# Mutational analysis of a nanobody designed against Paramecium inosine triphosphate pyrophosphatase

Target sequence: MRKVIYLYTKLAPKKHTIILCTGNKNKLKEFIQIMGDQFHIDSEPVDLPELQGPPLQIAKEKALLAYEKMGKACVTEDTSLCFNALNGMPGPYVKWFLDAAGPEGLSKMLDGFEDKTGYAQCILSYMGPELKEPLQFVGQTQGVIVRPRGPRNFGWDPIFQPDGYTDTYAEMDKDVKNKISHRLKAIQKFIDHFLVN

Starting nanobody (VHH) sequence: EVQLVESGGGVVQPGGSLRLSCVASRIIVSLKYMAWYRQTPGNQRDWLATINALGETNYADSVKGRFTVSRDNAKNTVYLQMNSLRPEDTALYYCRDSWDGYWGQGTLVTVSS

Predicted starting complex, target first:
């Protein structure tokens, strides 16, 4: 662990540049909002296949493919919306469900179930030349799935109401969301790992 | 990279109609959750309408009954039909791929007497 932190720091510029491999503008915007001035963030859209499997395995394989294509240290991000009544589905496939049926259709997937609980999940995966396997940082926010409320600015945000709040992600002030979100929690673990030493 | 190009904006009198077009490249709009927004100077972009891959539509209260979103899959194009236009509909209009967050450059609609 300490050796990995030291090697990562040696590979980064003095100001700790992060290369985020994403073509998703919503993810990039939130990542930058959460990171603030702690890192310099570059992004590179990289064409990656849509993989099947458990979320951590999908994220690992995606990070390896991104590193292969980039030829340098980089980070990938994988987002899931997970319904407890469906044993974590739609999970990493939520993009396909959202595109097909919108947040309205996603929320209706639970109509036959009493359990409306779920969680949002972010997996950050770092791969660099010093590693045999990606380092992964997982953040989760627990909540309930509701009928859509709020602006349709970002994916499934209108249907996710985090525990302890009456607002959906879409109804929240962005600063409030970014203090409790699954993405913040994953990013904080990433920061703790790479900046503590 | 995904590219969205809006067109069909212009100057129209109150009560008039316009049809906006959004031609997409590197995505298939019939497989996506697509949206329309508008922005006035000094304000955030306001959501107006959505269409999902099933063809189901939803509208903001401010435009419901006056605006209709549709698409032409053969042309890979999303439309916004705007009827009964009012001066407060004057704005820069954008289409968007909601999941990946791509924006077009916008098309200007001016409603003035």
């Amino acid at each position: 662990m300490r050796k990995v932190i030291y090697l990562y720091t040696k590979l980064a510029p003095k100001k700790h540049t992060i290369i985020l491999c994403t073509g998703n503008k919503n993810k990039l915007k939130e990542f930058i909002q959460i990171m603030g001035d702690q890192f310099h963030i570059d992004s590179e859209p990289v064409d990656l296949p849509e993989l099947q499997g458990p979320p951590l395995q999908i994220a690992k394989e995606k990070a390896l493919l991104a590193y292969e294509k980039m030829g340098k240290a980089c980070v990938t991000e994988d987002t899931s919306l997970c319904f407890n009544a469906l044993n974590g589905m739609p999970g990493p496939y939520v993009k396909w469900f959202l595109d097909a049926a919108g947040p309205e259709g996603l929320s209706k997937m639970l109509d036959g179930f009493e359990d409306k609980t779920g969680y949002a999940q972010c997996i950050l995966s770092y791969m660099g030349p010093e590693l045999k396997e990606p380092l992964q940082f997982v953040g989760q926010t627990q909540g309930v799935i509701v009928r859509p409320r709020g602006p349709r600015n970002f994916g499934w945000d209108p249907i996710f109401q985090p525990d302890g709040y009456t607002d959906t992600y879409a109804e929240m002030d962005k600063d409030v969301k970014n203090k409790i979100s699954h993405r913040l929690k994953a990013i904080q673990k990433f920061i703790d790992h790479f900046l503590v030493n | 990279e995904v590219q969205l190009v809006e067109s069909g904006g212009g100057v129209v009198q109150p009560g008039g109609s316009l049809r906006l077009s959004c031609v997409a490249s590197r995505i298939i709009v019939s497989l996506k959750y697509m949206a329309w927004y508008r922005q006035t100077p000094g304000n955030q972009r306001d959501w107006l309408a959505t269409i999902n891959a099933l063809g189901e539509t939803n509208y903001a209260d401010s435009v419901k009954g006056r605006f209709t979103v549709s698409r032409d899959n053969a042309k890979n194009t999303v439309y916004l039909q705007m009827n009964s236009l009012r001066p407060e509909d004057t704005a820069l209009y954008y289409c968007r791929d909601s999941w990946d967050g791509y924006w077009g450059q916008g098309t200007l609609v001016t409603v003035s007497s």

The site on the pyrophosphatase comprised a segment at G23–N26, a largely helical stretch from V94 to P103, and loop residues R152, N153 and W156. The binder's CDR1 and CDR2 met the helical stretch, its framework met target R152, and CDR3 reached all three regions. Numbering is sequential along each chain and follows no antibody scheme. All structures and binding changes below are computed predictions, not experimental observations.

## 1. N58D+R96H

Binder N58 in CDR2 hydrogen-bonded to target E104, and R96 in CDR3 to target N26 and the N153 backbone. Once N58D+R96H was introduced, the predicted interaction strengthened, and this variant became the running best.

H96 lost target N26 but kept its bond to N153 and lay against it. Binder Y37 also gained contact with target N153, and binder S98 bonded to the target R152 backbone. Closer engagement of this loop may have outweighed placing D58 near the like-charged target E104, although neither mutation was isolated.

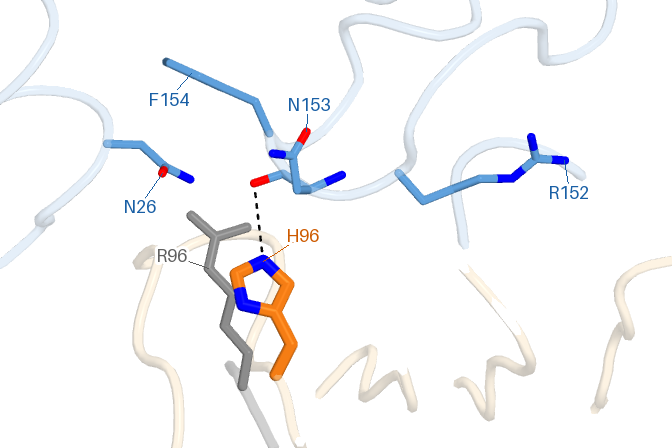
R96H in orange, with the old side chain in gray and target N26, R152, N153 and F154 in blue. These views use one predicted model apiece and draw its polar contacts as dashes; the discussion ignores those that don't recur across predictions.

## 2. N52A

Binder N52 in CDR2 touched target A100 and A101 and hydrogen-bonded to the A101 backbone. The N52A variant was predicted to engage the target more strongly than the running best did, and replaced it.

A52 touched only target A101, which binder L54 no longer reached. These losses do not explain the gain, but a methyl group may suit this nonpolar patch better than an amide that must shed water.

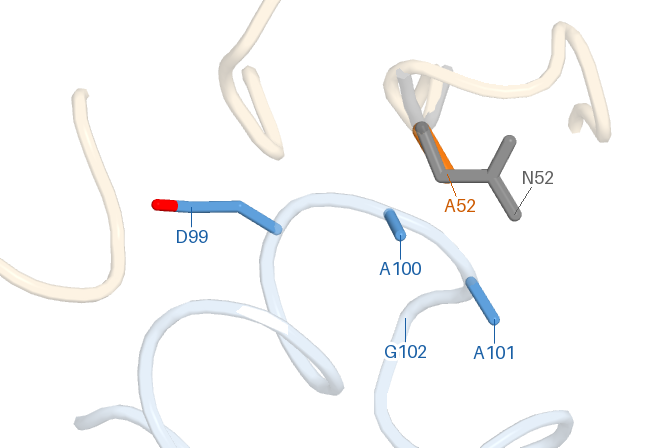
N52A beside target D99–G102.

## 3. A52L+D58E

Binder A52 rested on target A101, while D58, still near target E104, now formed a salt bridge with target R152. Introducing A52L+D58E was predicted to weaken binding, and the pair was discarded.

E58 kept both charge interactions. L52 spread across target A100–G102, but binder A53 lost its backbone bond to target A100, and binder Y37 its contact with target N153. Either longer side chain may have shifted the binder.

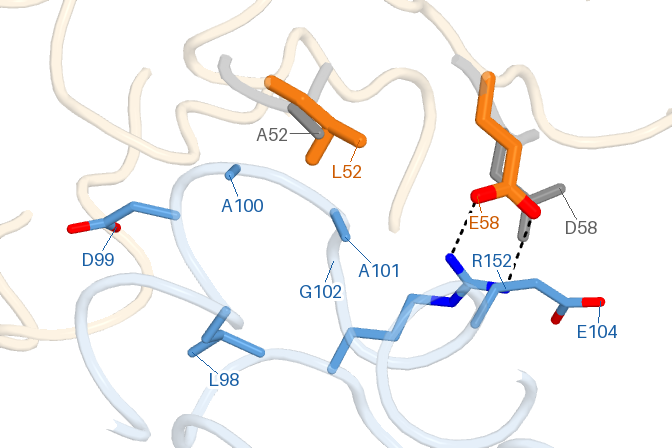
A52L+D58E with target L98–G102, E104 and R152.

## 4. E56N+H96R

Binder E56 in CDR2 had no consistent target contact, and H96 engaged target N153. With E56N+H96R, the modelled interaction strengthened, giving a new running best.

N56 hydrogen-bonded to the target A101 backbone, and the restored R96 again linked target N26 and N153. Binder L54 regained target A101, and D58 was no longer close to target E104. An amide can donate a hydrogen bond to a backbone carbonyl, as a carboxylate cannot, but either mutation may have supplied the gain.

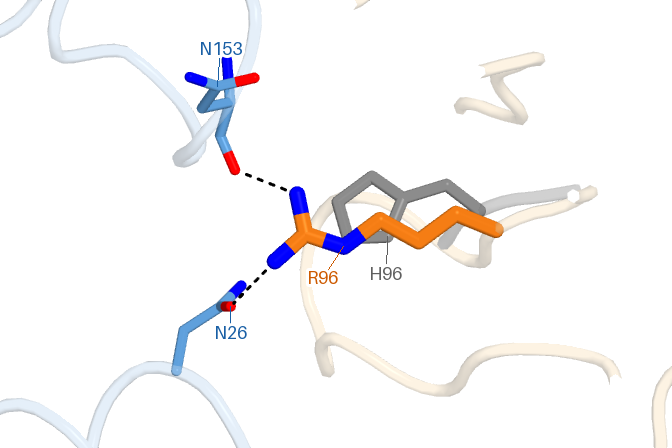
H96R with target N26 and N153.

## 5. K32Y+D100Y

Binder K32 in CDR1 formed a salt bridge with target D99, close to target K95, and D100 in CDR3 made a backbone bond with target K25. The K32Y+D100Y variant was predicted to bind far less strongly than the running best and was rejected.

It could not be placed reliably on the target, so its contacts were unknown. Replacing two charges with bulky rings plausibly disturbed both loops.

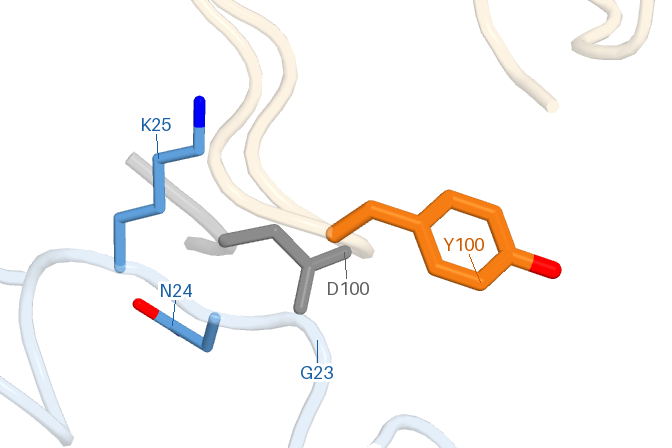
D100Y near target G23, N24 and K25.

## 6. D100I+G101D

Binder D100 bonded to the target K25 backbone, while its neighbour G101 only grazed target K25 and N26. D100I+G101D was expected to weaken binding greatly and was not retained.

I100 made no lasting contact. D101 reached target N24 and the K25 backbone, but binder R96 and S98 both lost their bonds to target N26. A branched residue followed by the loss of a flexible glycine may have reshaped CDR3.

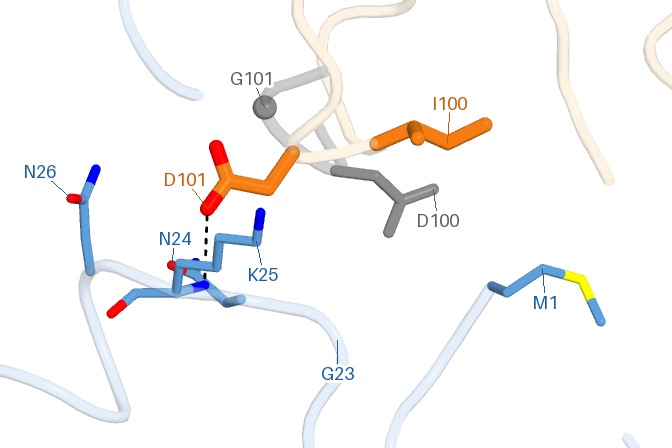
D100I+G101D alongside target G23–N26.

## 7. D58L

Binder D58 formed the salt bridge with target R152. Once D58L was introduced, the predicted interaction weakened sharply, so aspartate stayed.

L58 lay against target E104, and binder K32 and Y33 lost close contact with target D99. A hydrocarbon side chain probably fitted poorly between two charged residues, where it could pair with neither.

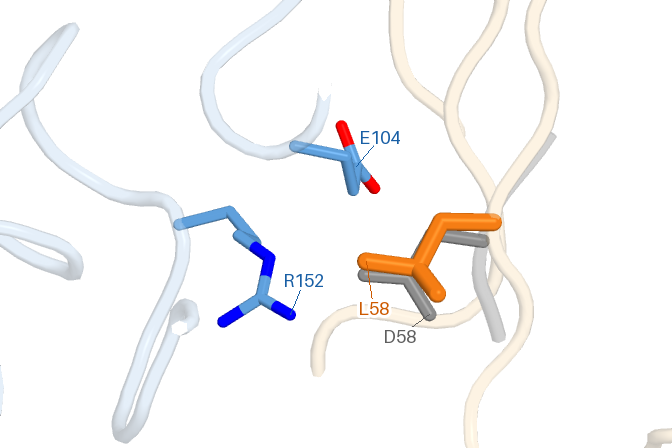
D58L with target E104 and R152.

## 8. K32R+L54W

Binder K32 paired with target D99, while L54 in CDR2 covered target A100 and A101 and made a backbone bond with A100. The K32R+L54W variant engaged the target far less strongly in the prediction, leaving the running best unchanged.

W54 preserved the leucine's contacts. R32 lost the salt bridge yet remained near the positive target K95. That uncompensated repulsion was a plausible cause, though the tryptophan's bulk could not be excluded.

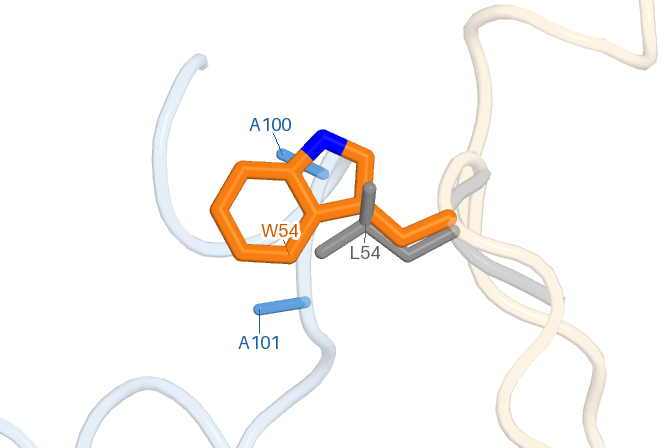
L54W beside target A100 and A101.

## 9. Y33A+L54K

Binder Y33 in CDR1 lay across target L98, D99, G102 and P103, with a backbone bond to D99, and L54 covered target A100 and A101. Y33A+L54K was predicted to weaken binding severely and was dropped.

No dependable binding arrangement emerged. Removing a broad ring and placing a charge against alanines could each have undermined contact with the helical stretch.

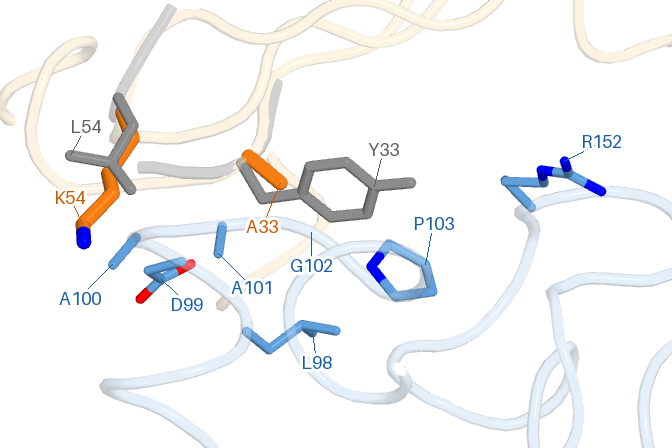
Y33A+L54K laid onto the earlier design's pose, with target L98–P103 and R152.

## 10. A53Y+L54E

Binder A53 in CDR2 made backbone bonds with target D99 and A100, and both it and L54 touched A100. Once A53Y+L54E was introduced, the computed interaction became far weaker, and neither mutation was kept.

The variant's position on the target was uncertain. Tyrosine may have been too large where the backbones met, and glutamate ill suited to a nonpolar patch near target D99.

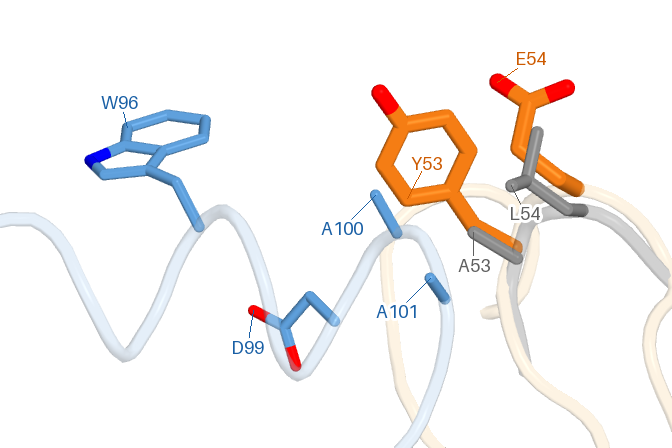
A53Y+L54E with target W96, D99, A100 and A101.

## 11. D100S+G101N

Binder D100 held the target K25 backbone, with G101 at the edge of the interface. The D100S+G101N variant was predicted to engage the target far less strongly than the running best and was set aside.

S100 had no stable contact, and N101 touched target N24. Binder R96 and S98 lost target N26, and binder W99 its backbone bond to target N24. Even small polar replacements thus seemed to displace CDR3, much as in variant 6.

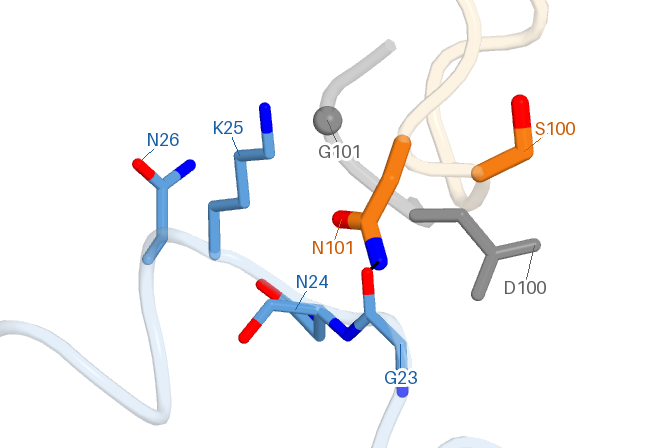
D100S+G101N near target G23–N26.

## 12. S98T

Binder S98 in CDR3 bonded to target N26 through its backbone. With S98T, predicted binding stayed about the same, and serine was retained.

T98 kept that bond and added a backbone bond with target G155. Binder T50 gained contact with target R152, while binder Y37 lost its bond to target N153. The change was probably tolerated because the N26 contact did not involve the side chain.

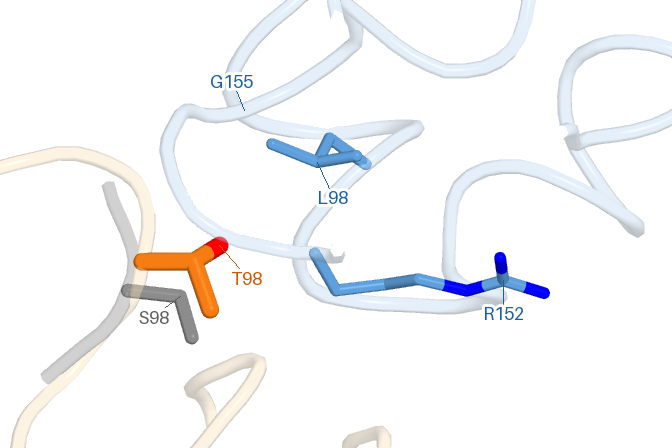
S98T with target L98, R152 and G155.

## 13. S98D+Y102T

Binder S98 bonded to target N26, and Y102 in CDR3 lay against target K25 and hydrogen-bonded to the G23 backbone. After S98D+Y102T, the modelled interaction persisted essentially unaltered, and the running best stood.

D98 kept the N26 bond and reached the target G155 backbone. T102 only brushed target K25, and binder W99 lost contact with target W156. Either the tyrosine contributed little or the new bond offset its loss.

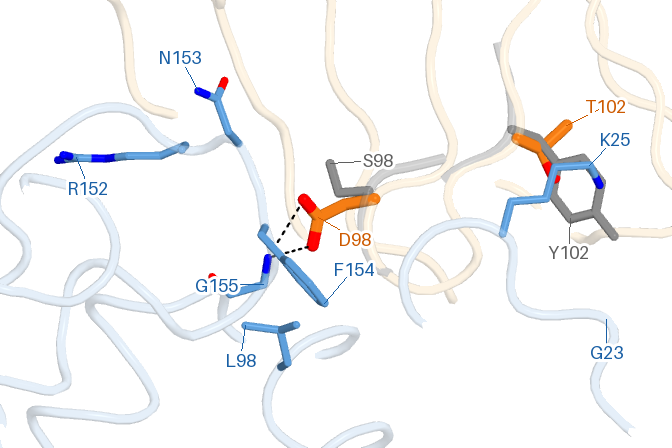
S98D+Y102T with target G23, K25, L98 and R152–G155.

## 14. Y33N

The ring of binder Y33 covered part of the target's helical stretch. The Y33N variant was predicted to bind less strongly than the running best and was not adopted.

N33 kept its contact and backbone bond with target D99 but lost target L98, G102 and P103. The ring's broad nonpolar surface therefore appeared to contribute something an amide could not.

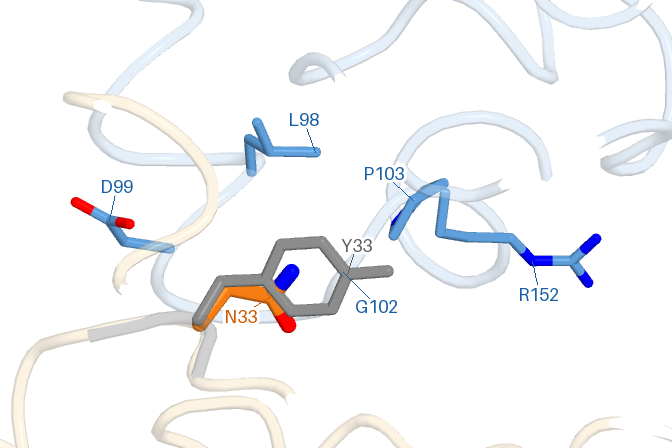
Y33N with target L98, D99, G102, P103 and R152.

## 15. L54F+S98Q

Binder L54 covered target A100 and A101, and the S98 backbone bonded to target N26. L54F+S98Q was expected to leave binding about the same and was not carried forward.

F54 reproduced the leucine's contacts, while Q98 kept the N26 bond and added one to the target R152 backbone. Position 54 apparently had room for a ring, which strengthened the suspicion against K32R in variant 8 without settling it.

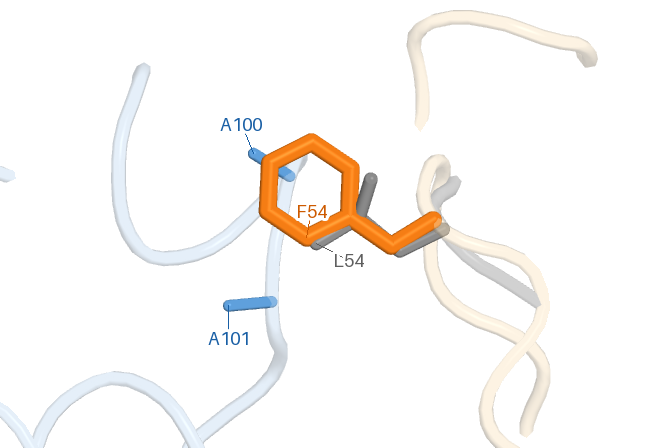
L54F beside target A100 and A101.

## 16. R96Q+G101N

Binder R96 linked target N26 and N153, and G101 lightly touched target K25 and N26. Once R96Q+G101N was introduced, the predicted interaction weakened, so the running best remained.

Q96 held neither partner, and N101 only skimmed target N26. Binder D100 gained a salt bridge with target K95, but binder D97 and D58 lay near the like-charged target D99 and E104, respectively. Losing the arginine's reach and charge may have mattered, as may losing the glycine.

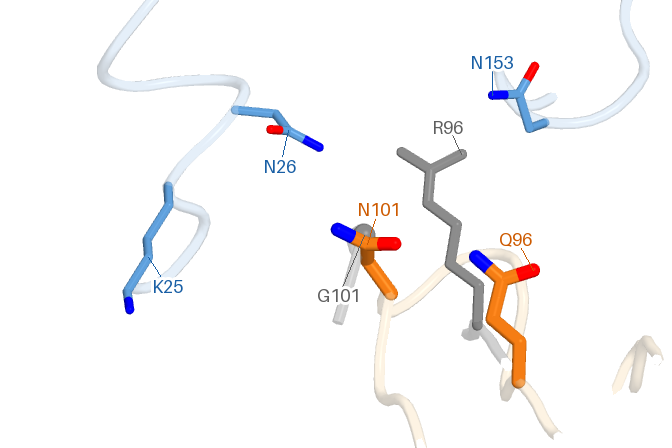
R96Q+G101N with target K25, N26 and N153.

## 17. D100Y

Binder D100 contacted the target only through its backbone bond with K25. The D100Y variant was predicted to engage the target far less strongly than the running best and was rejected.

Y100 kept that bond and touched target N24 and K95, but binder K32 lost its salt bridge and Y33 its backbone bond to target D99. This mutation alone could therefore account for variant 5. Together with variants 6 and 11, it suggested that aspartate helped position the binder, perhaps through loop shape or attraction to nearby target lysines.

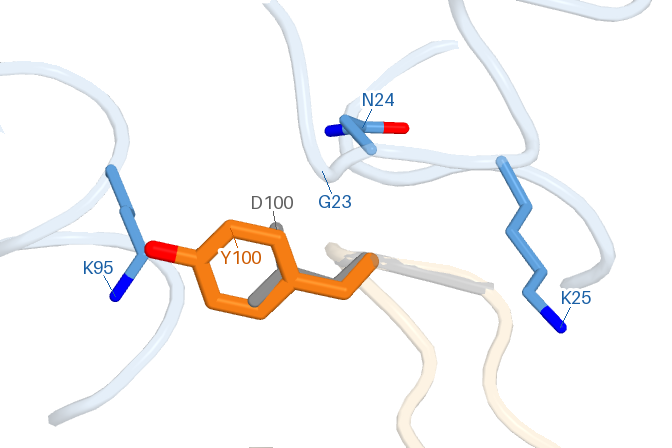
D100Y with target G23, N24, K25 and K95.

## 18. L54K+G101L

Binder L54 lay on the target's alanine pair, and G101 made marginal contact with target K25 and N26. L54K+G101L was predicted to weaken binding greatly and was discarded.

No trustworthy complex was obtained. This matched the other variants with a charge at position 54, but every variant lacking G101 had also fared poorly, so the cause remained unresolved.

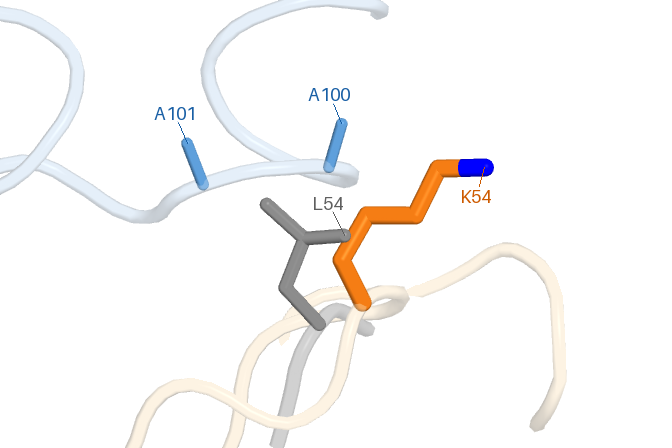
L54K beside target A100 and A101.

## The best design and the requirements of the site

Variant 4 was the best overall. It differed from the start by N52A+E56N+N58D, with R96 restored, and was predicted to bind far better, through a confidently modelled interface.

Final sequence: EVQLVESGGGVVQPGGSLRLSCVASRIIVSLKYMAWYRQTPGNQRDWLATIAALGNTDYADSVKGRFTVSRDNAKNTVYLQMNSLRPEDTALYYCRDSWDGYWGQGTLVTVSS

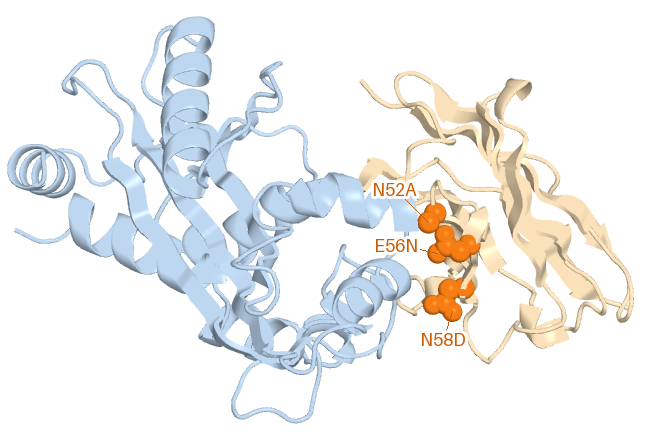
The final complex, with the target in pale blue, the binder in pale orange and side chains that differ from the start as orange spheres.

Along the target's helical stretch, the predictions favored a binder with lysine at 32 to pair with target D99, and a broad ring at 33. Against target A100 and A101, they favored small residues at 52 and 53, a nonpolar one at 54 and an amide at 56. Target R152 was best met by aspartate at 58, alongside the unvaried framework residues Y37 and W47.

In CDR3, the predictions favored arginine at 96 to link target N26 and N153, and the D100–G101 pair beside target N24–N26. Binder W99 lay against target K95, L98 and W156 but was never varied. Position 98 tolerated several polar side chains, and 102 accepted threonine in one pairing.

The predictions argued most directly against leucine at 58, asparagine at 33 and tyrosine at 100. Bulk at 52 or 53, charge at 54, and replacement of K32 or G101 were also disfavored, although these were tested only alongside other mutations.